A tyrosine near the end of the target's chain marked this site, on a helical face that also carried a run of acidic side chains. The target was a DUF6966 domain-containing protein from Pseudomonas, and the starting design was a 90-residue minibinder.

Target sequence: MNNYESAVLVLEEMATLLDMAGIRDWAEGLRRVGSYSESEATVLYSAVLRMYGGSGSLSDIVLYHDGKLLKAENDRFDELRSKLYLICR

Starting binder: NLETLEELFEKMEDREPVKFLLRYLNRQLLKVLQIKDSGKAEDPENKKKIEEKKEKAKKYLKIIKEKYDVESDPEVKEYVEFVESMLKEV

Co-folded model of the target and the binder:
Amino acid sequence: MNNYESAVLVLEEMATLLDMAGIRDWAEGLRRVGSYSESEATVLYSAVLRMYGGSGSLSDIVLYHDGKLLKAENDRFDELRSKLYLICR
Amino acid sequence: NLETLEELFEKMEDREPVKFLLRYLNRQLLKVLQIKDSGKAEDPENKKKIEEKKEKAKKYLKIIKEKYDVESDPEVKEYVEFVESMLKEV
């Protein structure tokens, strides 16, 4: 599986986890970036990397549901977040 | 916090403390990559932070492998390998 295909799959899994936590704006954003075609992969990577900077960025997200920390989902999200960065850097 | 992390050294036979430590290392190494990619790695305070995080990751990975049967737990093994791959990038 190439880097583009990996990034798209990771974006969708992260978006699914964000939906579970009710963070719809981020989930929609990740899916939108994931809709770039393979010929647009450089644009996809740049858009992803811009999400990691600043306060309130992708780097700051923690997953809760009903005020309760989603432990297993945060474990997976943390791994996916770092994996996505490595793919796109 | 640091005291909590050091207490985990004594509990590394259990998988949950090991997973917690691996998540901590993952987040620390991601911060290092972001500093380097932003072009700020040459700042003296950042250079110090980068070296400290790299040395901690090496130390803690060694302790995990010594105290926990990583080969018997595929999920932990995969995560150890991922953290090691991040360490190679920093």

The binder's second helix met that tyrosine, Y85, and reached along to target D78, D75 and K71. Its fourth helix lay against target E79, S82, K83, L86 and R89. All structures and binding outcomes here were computed, not measured. Each round made a pair of swaps in the parent, meaning the best design up to that point.

## Round 1: E16->A and R23->K

Binder E16 formed a salt bridge with target K71, while binder R23 rested on target D75 and paired with its charge. With both swaps in place, predicted binding stayed about level, and the parent was kept. A16 made no lasting contact, but K23 still bridged to target D75 and lay against D78. This suggested that the K71 pairing was dispensable and that lysine could stand in for arginine.

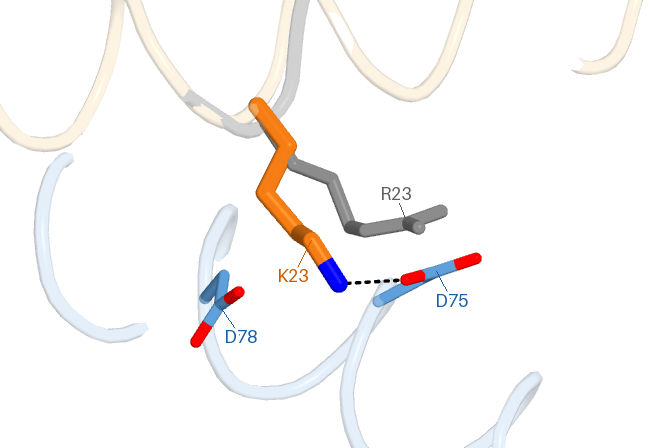
R23->K beside target D75 and D78, with the old side chain in gray, the new one in orange and target residues in blue. Only one of the repeated predictions is pictured each time, with dashes for its possible hydrogen bonds; some don't hold up in repeat predictions, and the text doesn't count them.

## Round 2: L30->H and L33->Y

Both binder leucines lay against target Y85, and L33 also touched target L86. Against the parent, the variant lost heavily on predicted affinity and was dropped. It could not be placed reliably on the target. Larger, more polar rings may have fitted this hydrophobic patch poorly.

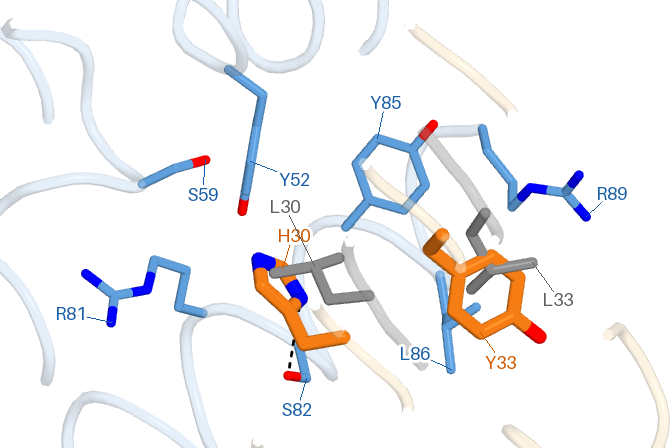
L30->H and L33->Y among target residues including S82, Y85 and L86.

## Round 3: L33->I and Y79->F

Binder L33 touched target Y85 and L86, and binder Y79 leaned on target E79. The computed call was no real difference, so the parent stayed. I33 retained only the L86 contact, and F79 had no steady partner. The original tyrosine's packing against an acid apparently contributed little.

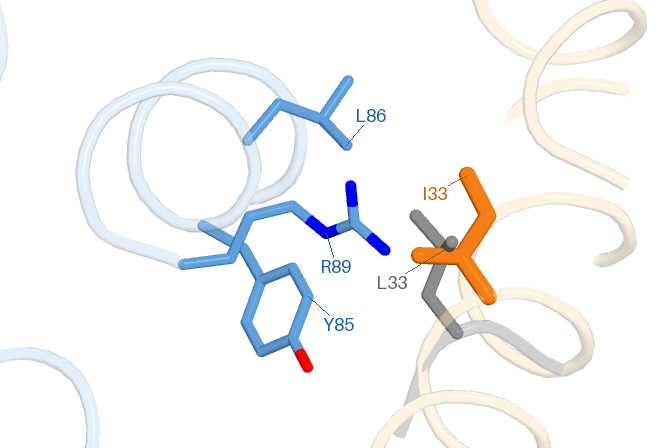
L33->I near target Y85, L86 and R89.

## Round 4: F20->T and Y79->K

Binder F20, on the second helix, had no steady target contact, while Y79, on the fourth, rested against target E79. Predicted affinity for the target improved, and this variant became the parent.

K79 formed a salt bridge with target E79, and T20 stayed out of contact. Some interactions lapsed, including the bridge from binder E16 to target K71. A positive charge facing the acidic patch was the likeliest explanation, although neither swap was tested alone.

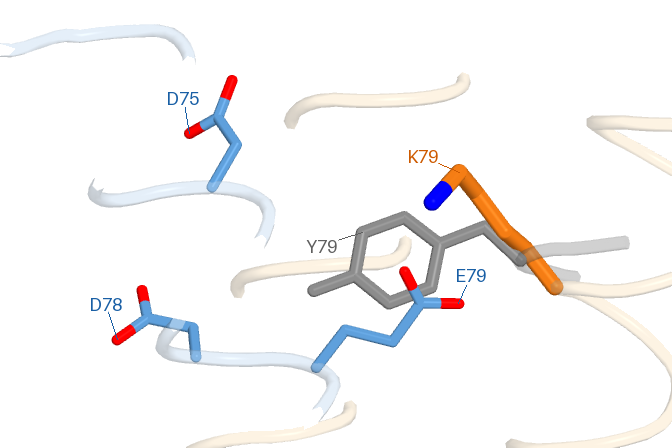
Y79->K beside target D75, D78 and E79.

## Round 5: R23->Y and M86->L

Binder R23 now lay against target D75 and D78 and bridged to both, while binder M86 touched target S82. With these swaps, the binder's modelled hold loosened sharply, and neither was kept. Y23 merely rested on target D75, and the new leucine met target L86 instead of S82. Removing a positive charge from beside the aspartates was a plausible cause, though the altered packing may also have mattered.

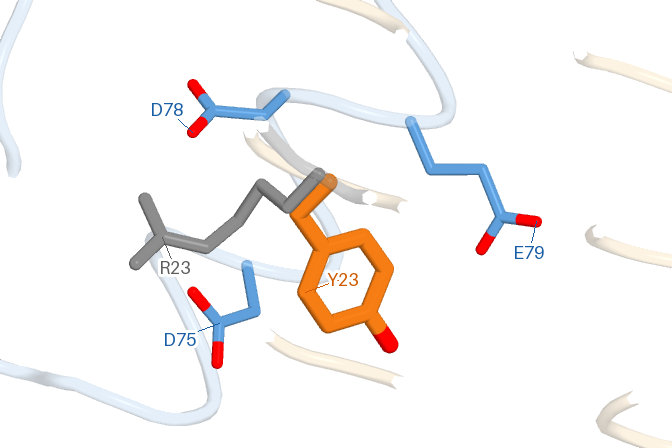
R23->Y beside target D75, D78 and E79.

## Round 6: P17->E and L25->A

Neither P17 nor L25, both on the binder's second helix, had a steady target contact. With these swaps, the binder was expected to bind less tightly, so the parent stood. E17 only grazed target K71, and A25 found no partner. The contacts did not explain the loss; trimming the leucine may have weakened the binder's own packing.

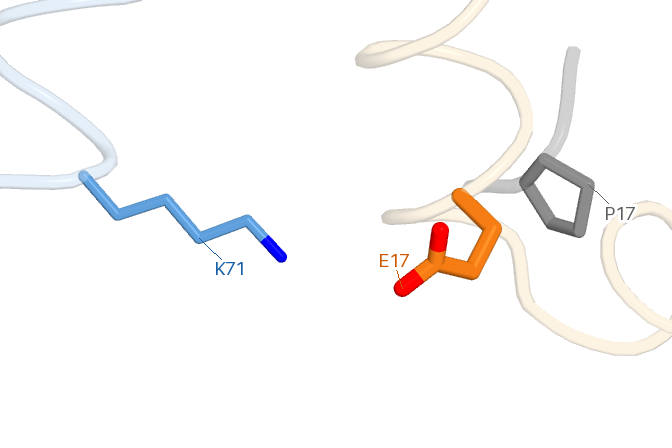
P17->E near target K71.

## Round 7: L33->K and D37->G

Binder L33 lay against target Y85 and R89. Binder D37 touched and hydrogen-bonded to Y85 and formed a salt bridge with R89. With both swaps in place, predicted binding fell steeply, and the variant was discarded. No dependable bound arrangement emerged. Lysine probably brought an unwelcome charge near R89, while glycine removed the acid and may have destabilized the helix.

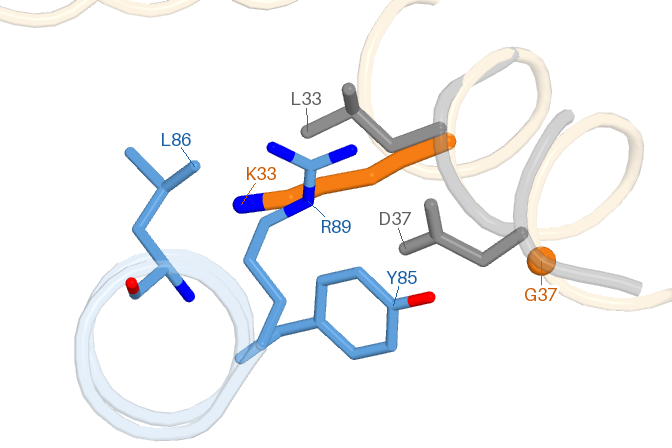
L33->K and D37->G near target Y85, L86 and R89, with the variant laid onto the parent's pose.

## Round 8: L33->G and D37->N

The same binder residues, both in contact with target Y85 and R89, received different replacements. The variant lost to the parent by a wide margin on predicted affinity and was set aside. Its position on the target was again uncertain. Asparagine preserved roughly the shape of aspartate without its charge, and glycine offered no side chain for packing. Either loss could have been responsible.

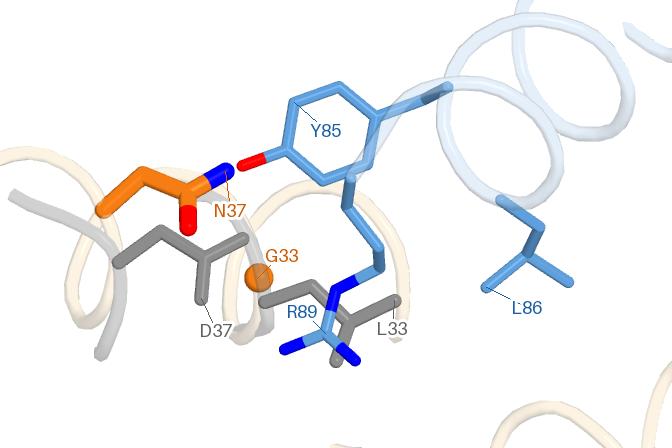
D37->N and L33->G near target Y85, L86 and R89, with the variant overlaid on the parent's pose.

## Round 9: L33->I and F82->L

Binder L33 touched target Y85 and R89, while binder F82 spread across target S82, K83 and L86. The computed call was far better, and both swaps were carried into a new parent.

I33 stayed on target Y85, and L82 settled against target E79 and K83. Binder E78 gained a salt bridge to K83, although binder Q34 lost its hydrogen bond to target S59. The smaller leucine may have let the fourth helix seat more favorably. Isoleucine had been part of a tie in round 3, but that was a different background, so the credit belonged to the pair.

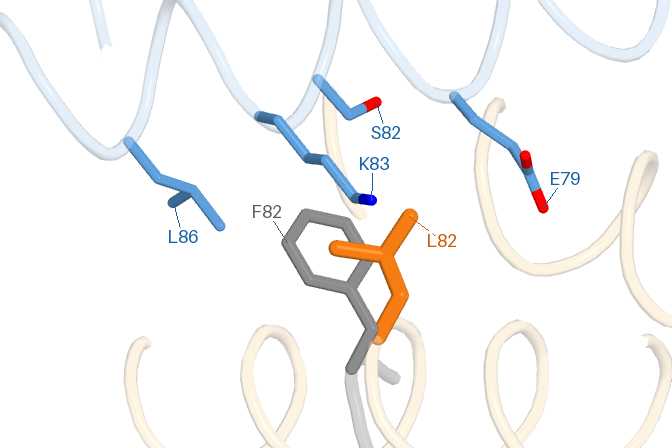
F82->L among target E79, S82, K83 and L86.

## Round 10: L25->A and K79->Y

Binder L25 had no steady target contact, whereas K79 now bridged to target D75 and E79. Predicted affinity worsened greatly, and the parent was retained. Y79 still lay against target E79 but could form no salt bridge, and a new pairing between binder R23 and target D75 evidently did not compensate. The lost charge probably mattered, though L25->A had also featured in the loss in round 6.

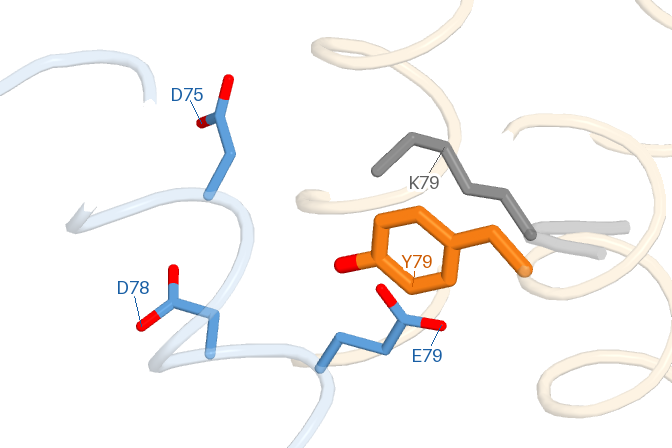
K79->Y beside target D75, D78 and E79.

## Round 11: K31->M and K48->E

Binder K31, on the second helix, and K48, on the third, made no lasting contact with the target. With these swaps, the modelled hold was essentially unchanged, and the parent stayed. Neither replacement engaged the target, which suggested that charge mattered little at these positions outside the interface.

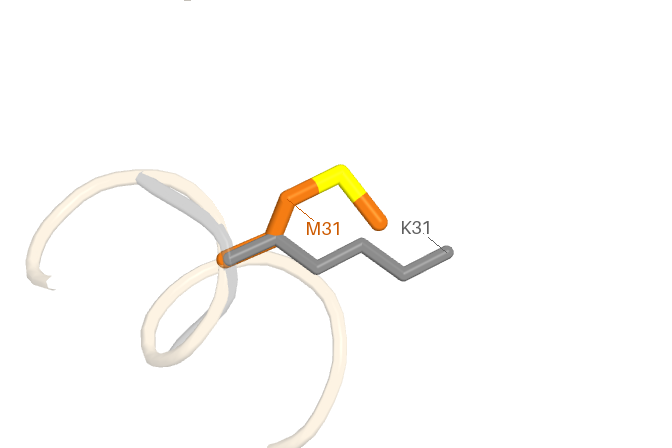
K31->M, with no target residue close enough to be drawn.

## Round 12: L30->Q and K79->F

Binder L30 sat against target S82 and Y85, and binder K79 paired with target D75 and E79. The variant was expected to bind much less tightly and was not kept.

Q30 touched only Y85, and F79 rested on E79 without a charge to offer. Binder R23 left target D78 for D75, coming close to the like charge of target K71. Reduced hydrophobic packing and disrupted charge pairing could both have contributed.

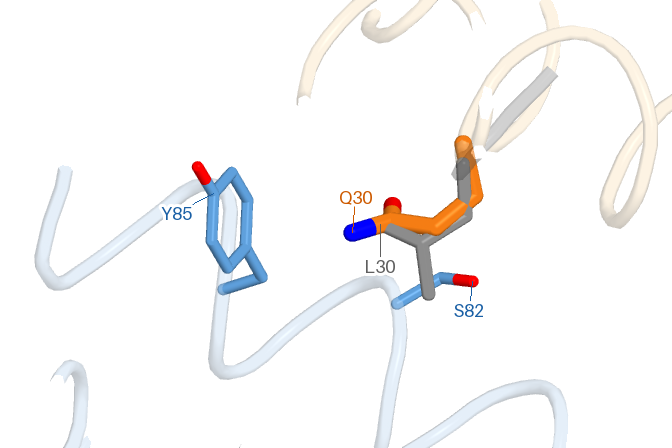
L30->Q beside target S82 and Y85.

## Round 13: E16->S and R27->M

Binder E16 only brushed target K71, while binder R27 lay against target D78 in a salt bridge. With both swaps in place, predicted binding fell, leaving the parent as it was. S16 had no steady contact, and M27 scarcely reached D78. Because a change at position 16 had been tolerated in round 1, the missing arginine seemed the likelier cause.

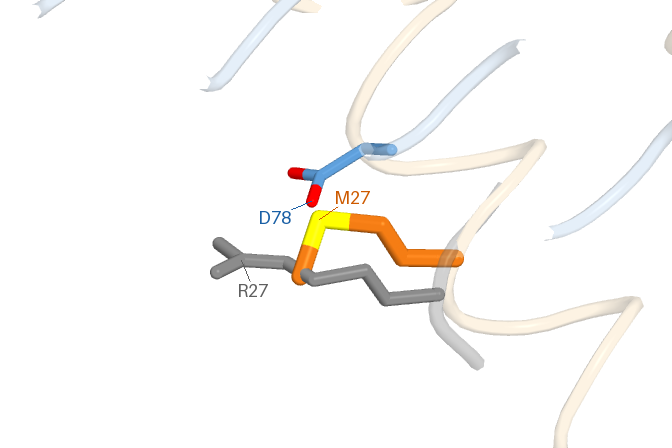
R27->M beside target D78.

## Round 14: R27->N and L82->K

Binder R27 bridged to target D78, and binder L82 nestled against target E79 and K83. Against the parent, the variant lost badly on predicted affinity and was dropped. No trustworthy placement was found, so the reasons remained conjecture. Asparagine was short and neutral where a long cation had served, and lysine may have been repelled by target K83.

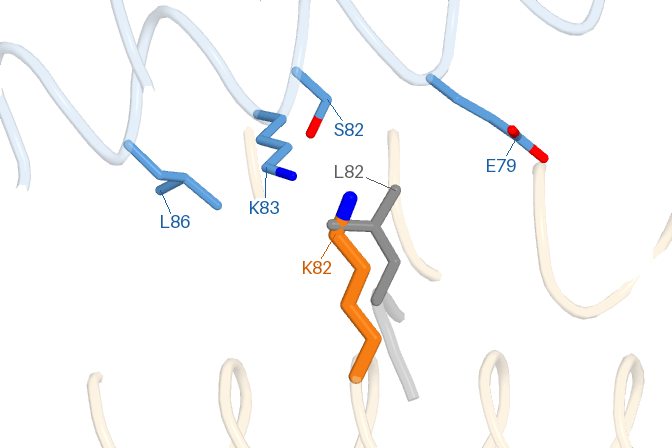
L82->K among target E79, S82, K83 and L86.

## Round 15: E16->D and D37->N

Binder E16 made glancing contact with target K71, while binder D37 engaged both target Y85 and R89. The computed call was worse, and the parent stood.

D16 had no steady partner, and the binder shifted so that N37 met target Y52. Binder L30 moved from target Y85 to D78 and R81, and binder R23 lost target D78. The acid at position 37 may therefore have helped keep the helix in register.

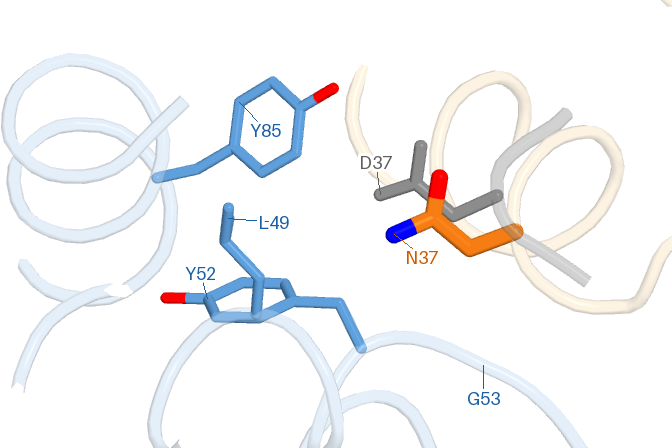
D37->N near target L49, Y52, G53 and Y85, with the old binder laid onto the new pose.

## Round 16: L30->M and E89->M

Binder L30 touched target S82 and Y85, and binder E89 formed a salt bridge with target R89. Predicted affinity worsened, so neither swap was kept. M30 preserved the leucine's contacts, and both methionines reached target L86. However, the bridge from position 89 disappeared, and binder I33 moved from Y85 to L86. Extra hydrophobic contact there apparently did not repay what was lost.

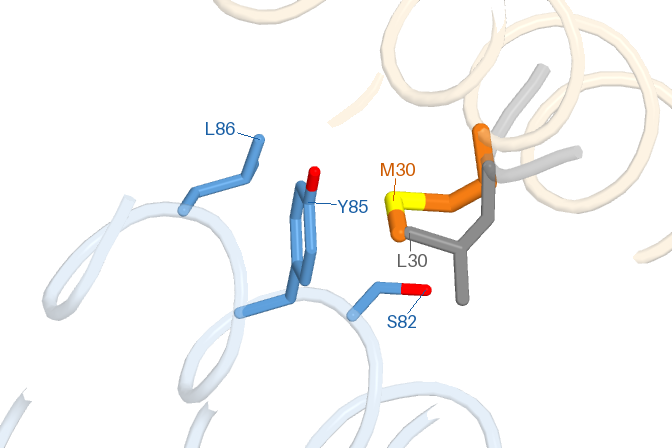
L30->M beside target S82, Y85 and L86.

## Round 17: E75->D and E78->W

On the binder's fourth helix, E75 sat near the like charge of target D75, and E78 bridged to target K83. With these swaps, the modelled hold loosened greatly, and the parent remained. The new aspartate lay near target E79, trading one acidic neighbor for another. The tryptophan rested on E79 with no bridge to K83. Lost charge pairing, added bulk and continued repulsion were all plausible causes.

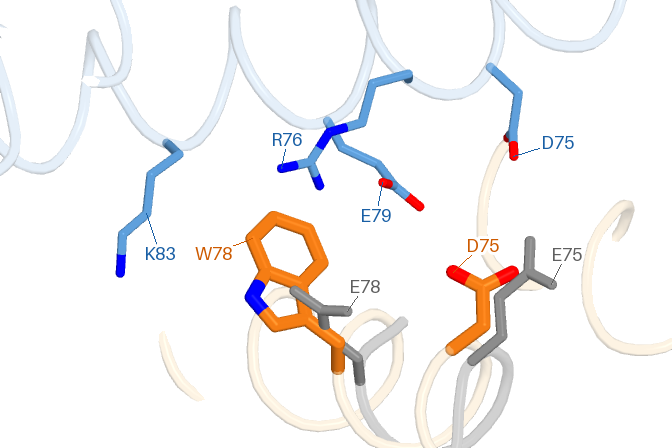
E78->W and E75->D near target D75, R76, E79 and K83.

## Round 18: K79->F and L82->F

Binder K79 paired with target D75 and E79, while binder L82 touched target E79 and K83. The variant was expected to bind far less tightly and was rejected. F79 kept only packing against E79, and F82 returned to target S82, K83 and L86. Binder R23 drifted toward target K71 as in round 12, and binder I33 left target Y85. Aromatic rings here seemed to undo the gains of rounds 4 and 9.

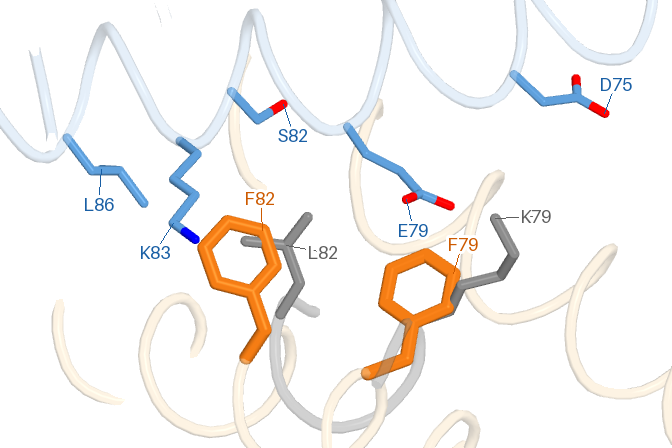
L82->F and K79->F near target D75, E79, S82, K83 and L86.

## Round 19: Q34->M and E78->D

Binder Q34 leaned on target Y85, and binder E78 bridged to target K83. With both swaps in place, predicted binding stayed about level, and the parent was kept. M34 touched target Y52 as well as Y85, while the shorter acid lost its partner. Either the added packing offset the missing bridge, or neither mattered much.

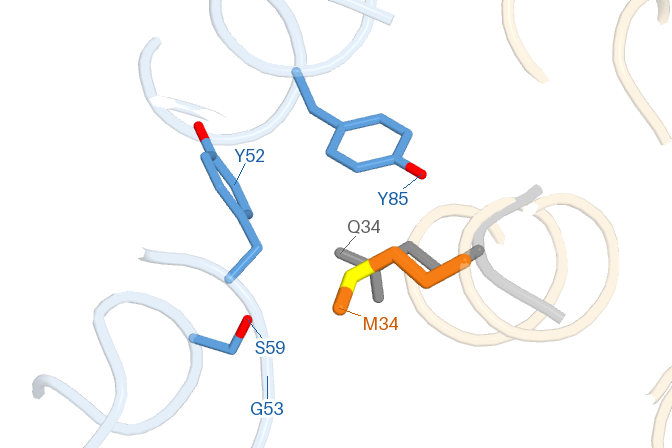
Q34->M near target Y52, G53, S59 and Y85.

## What the predictions favored

The best design came from round 9 and carried F20->T, L33->I, Y79->K and F82->L. It was predicted to bind far better than the start, with a confidently modelled interface.

Final binder: NLETLEELFEKMEDREPVKTLLRYLNRQLLKVIQIKDSGKAEDPENKKKIEEKKEKAKKYLKIIKEKYDVESDPEVKEKVELVESMLKEV

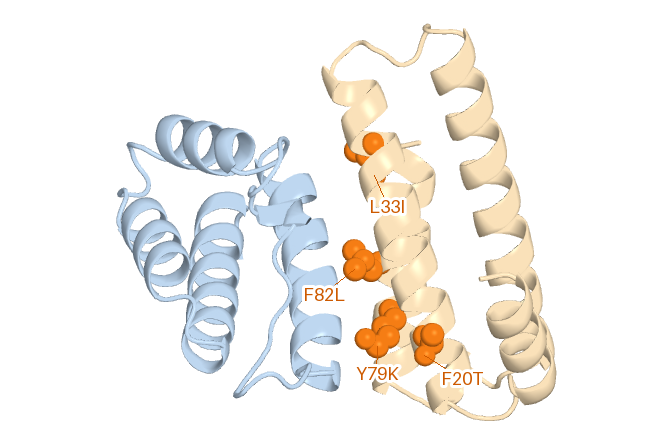
The whole final complex, with the target in pale blue, the binder in pale orange and the side chains that differ from the start as orange spheres.

The predictions favored positive charge opposite the target's acidic patch: binder R23 and R27 against target D78, and binder K79 against target D75 and E79. They also favored medium-sized aliphatic side chains, with binder L30 and I33 on target Y85 and binder L82 against target E79 and K83. Binder D37 and E89 supplied acids for target R89, with D37 also hydrogen-bonding to Y85. The bridge from binder E78 to target K83 looked more negotiable, and binder positions 16, 31, 34 and 48 each tolerated a change.

Because the swaps came in pairs, these individual preferences were inferences. On the binder, the predictions argued against neutral residues at 23, 27, 37 and 79, polar replacements at 30 and 33, glycine at 33 or 37, and lysine or phenylalanine at 82. They also counselled against shrinking binder L25, even though it made no steady contact with the target.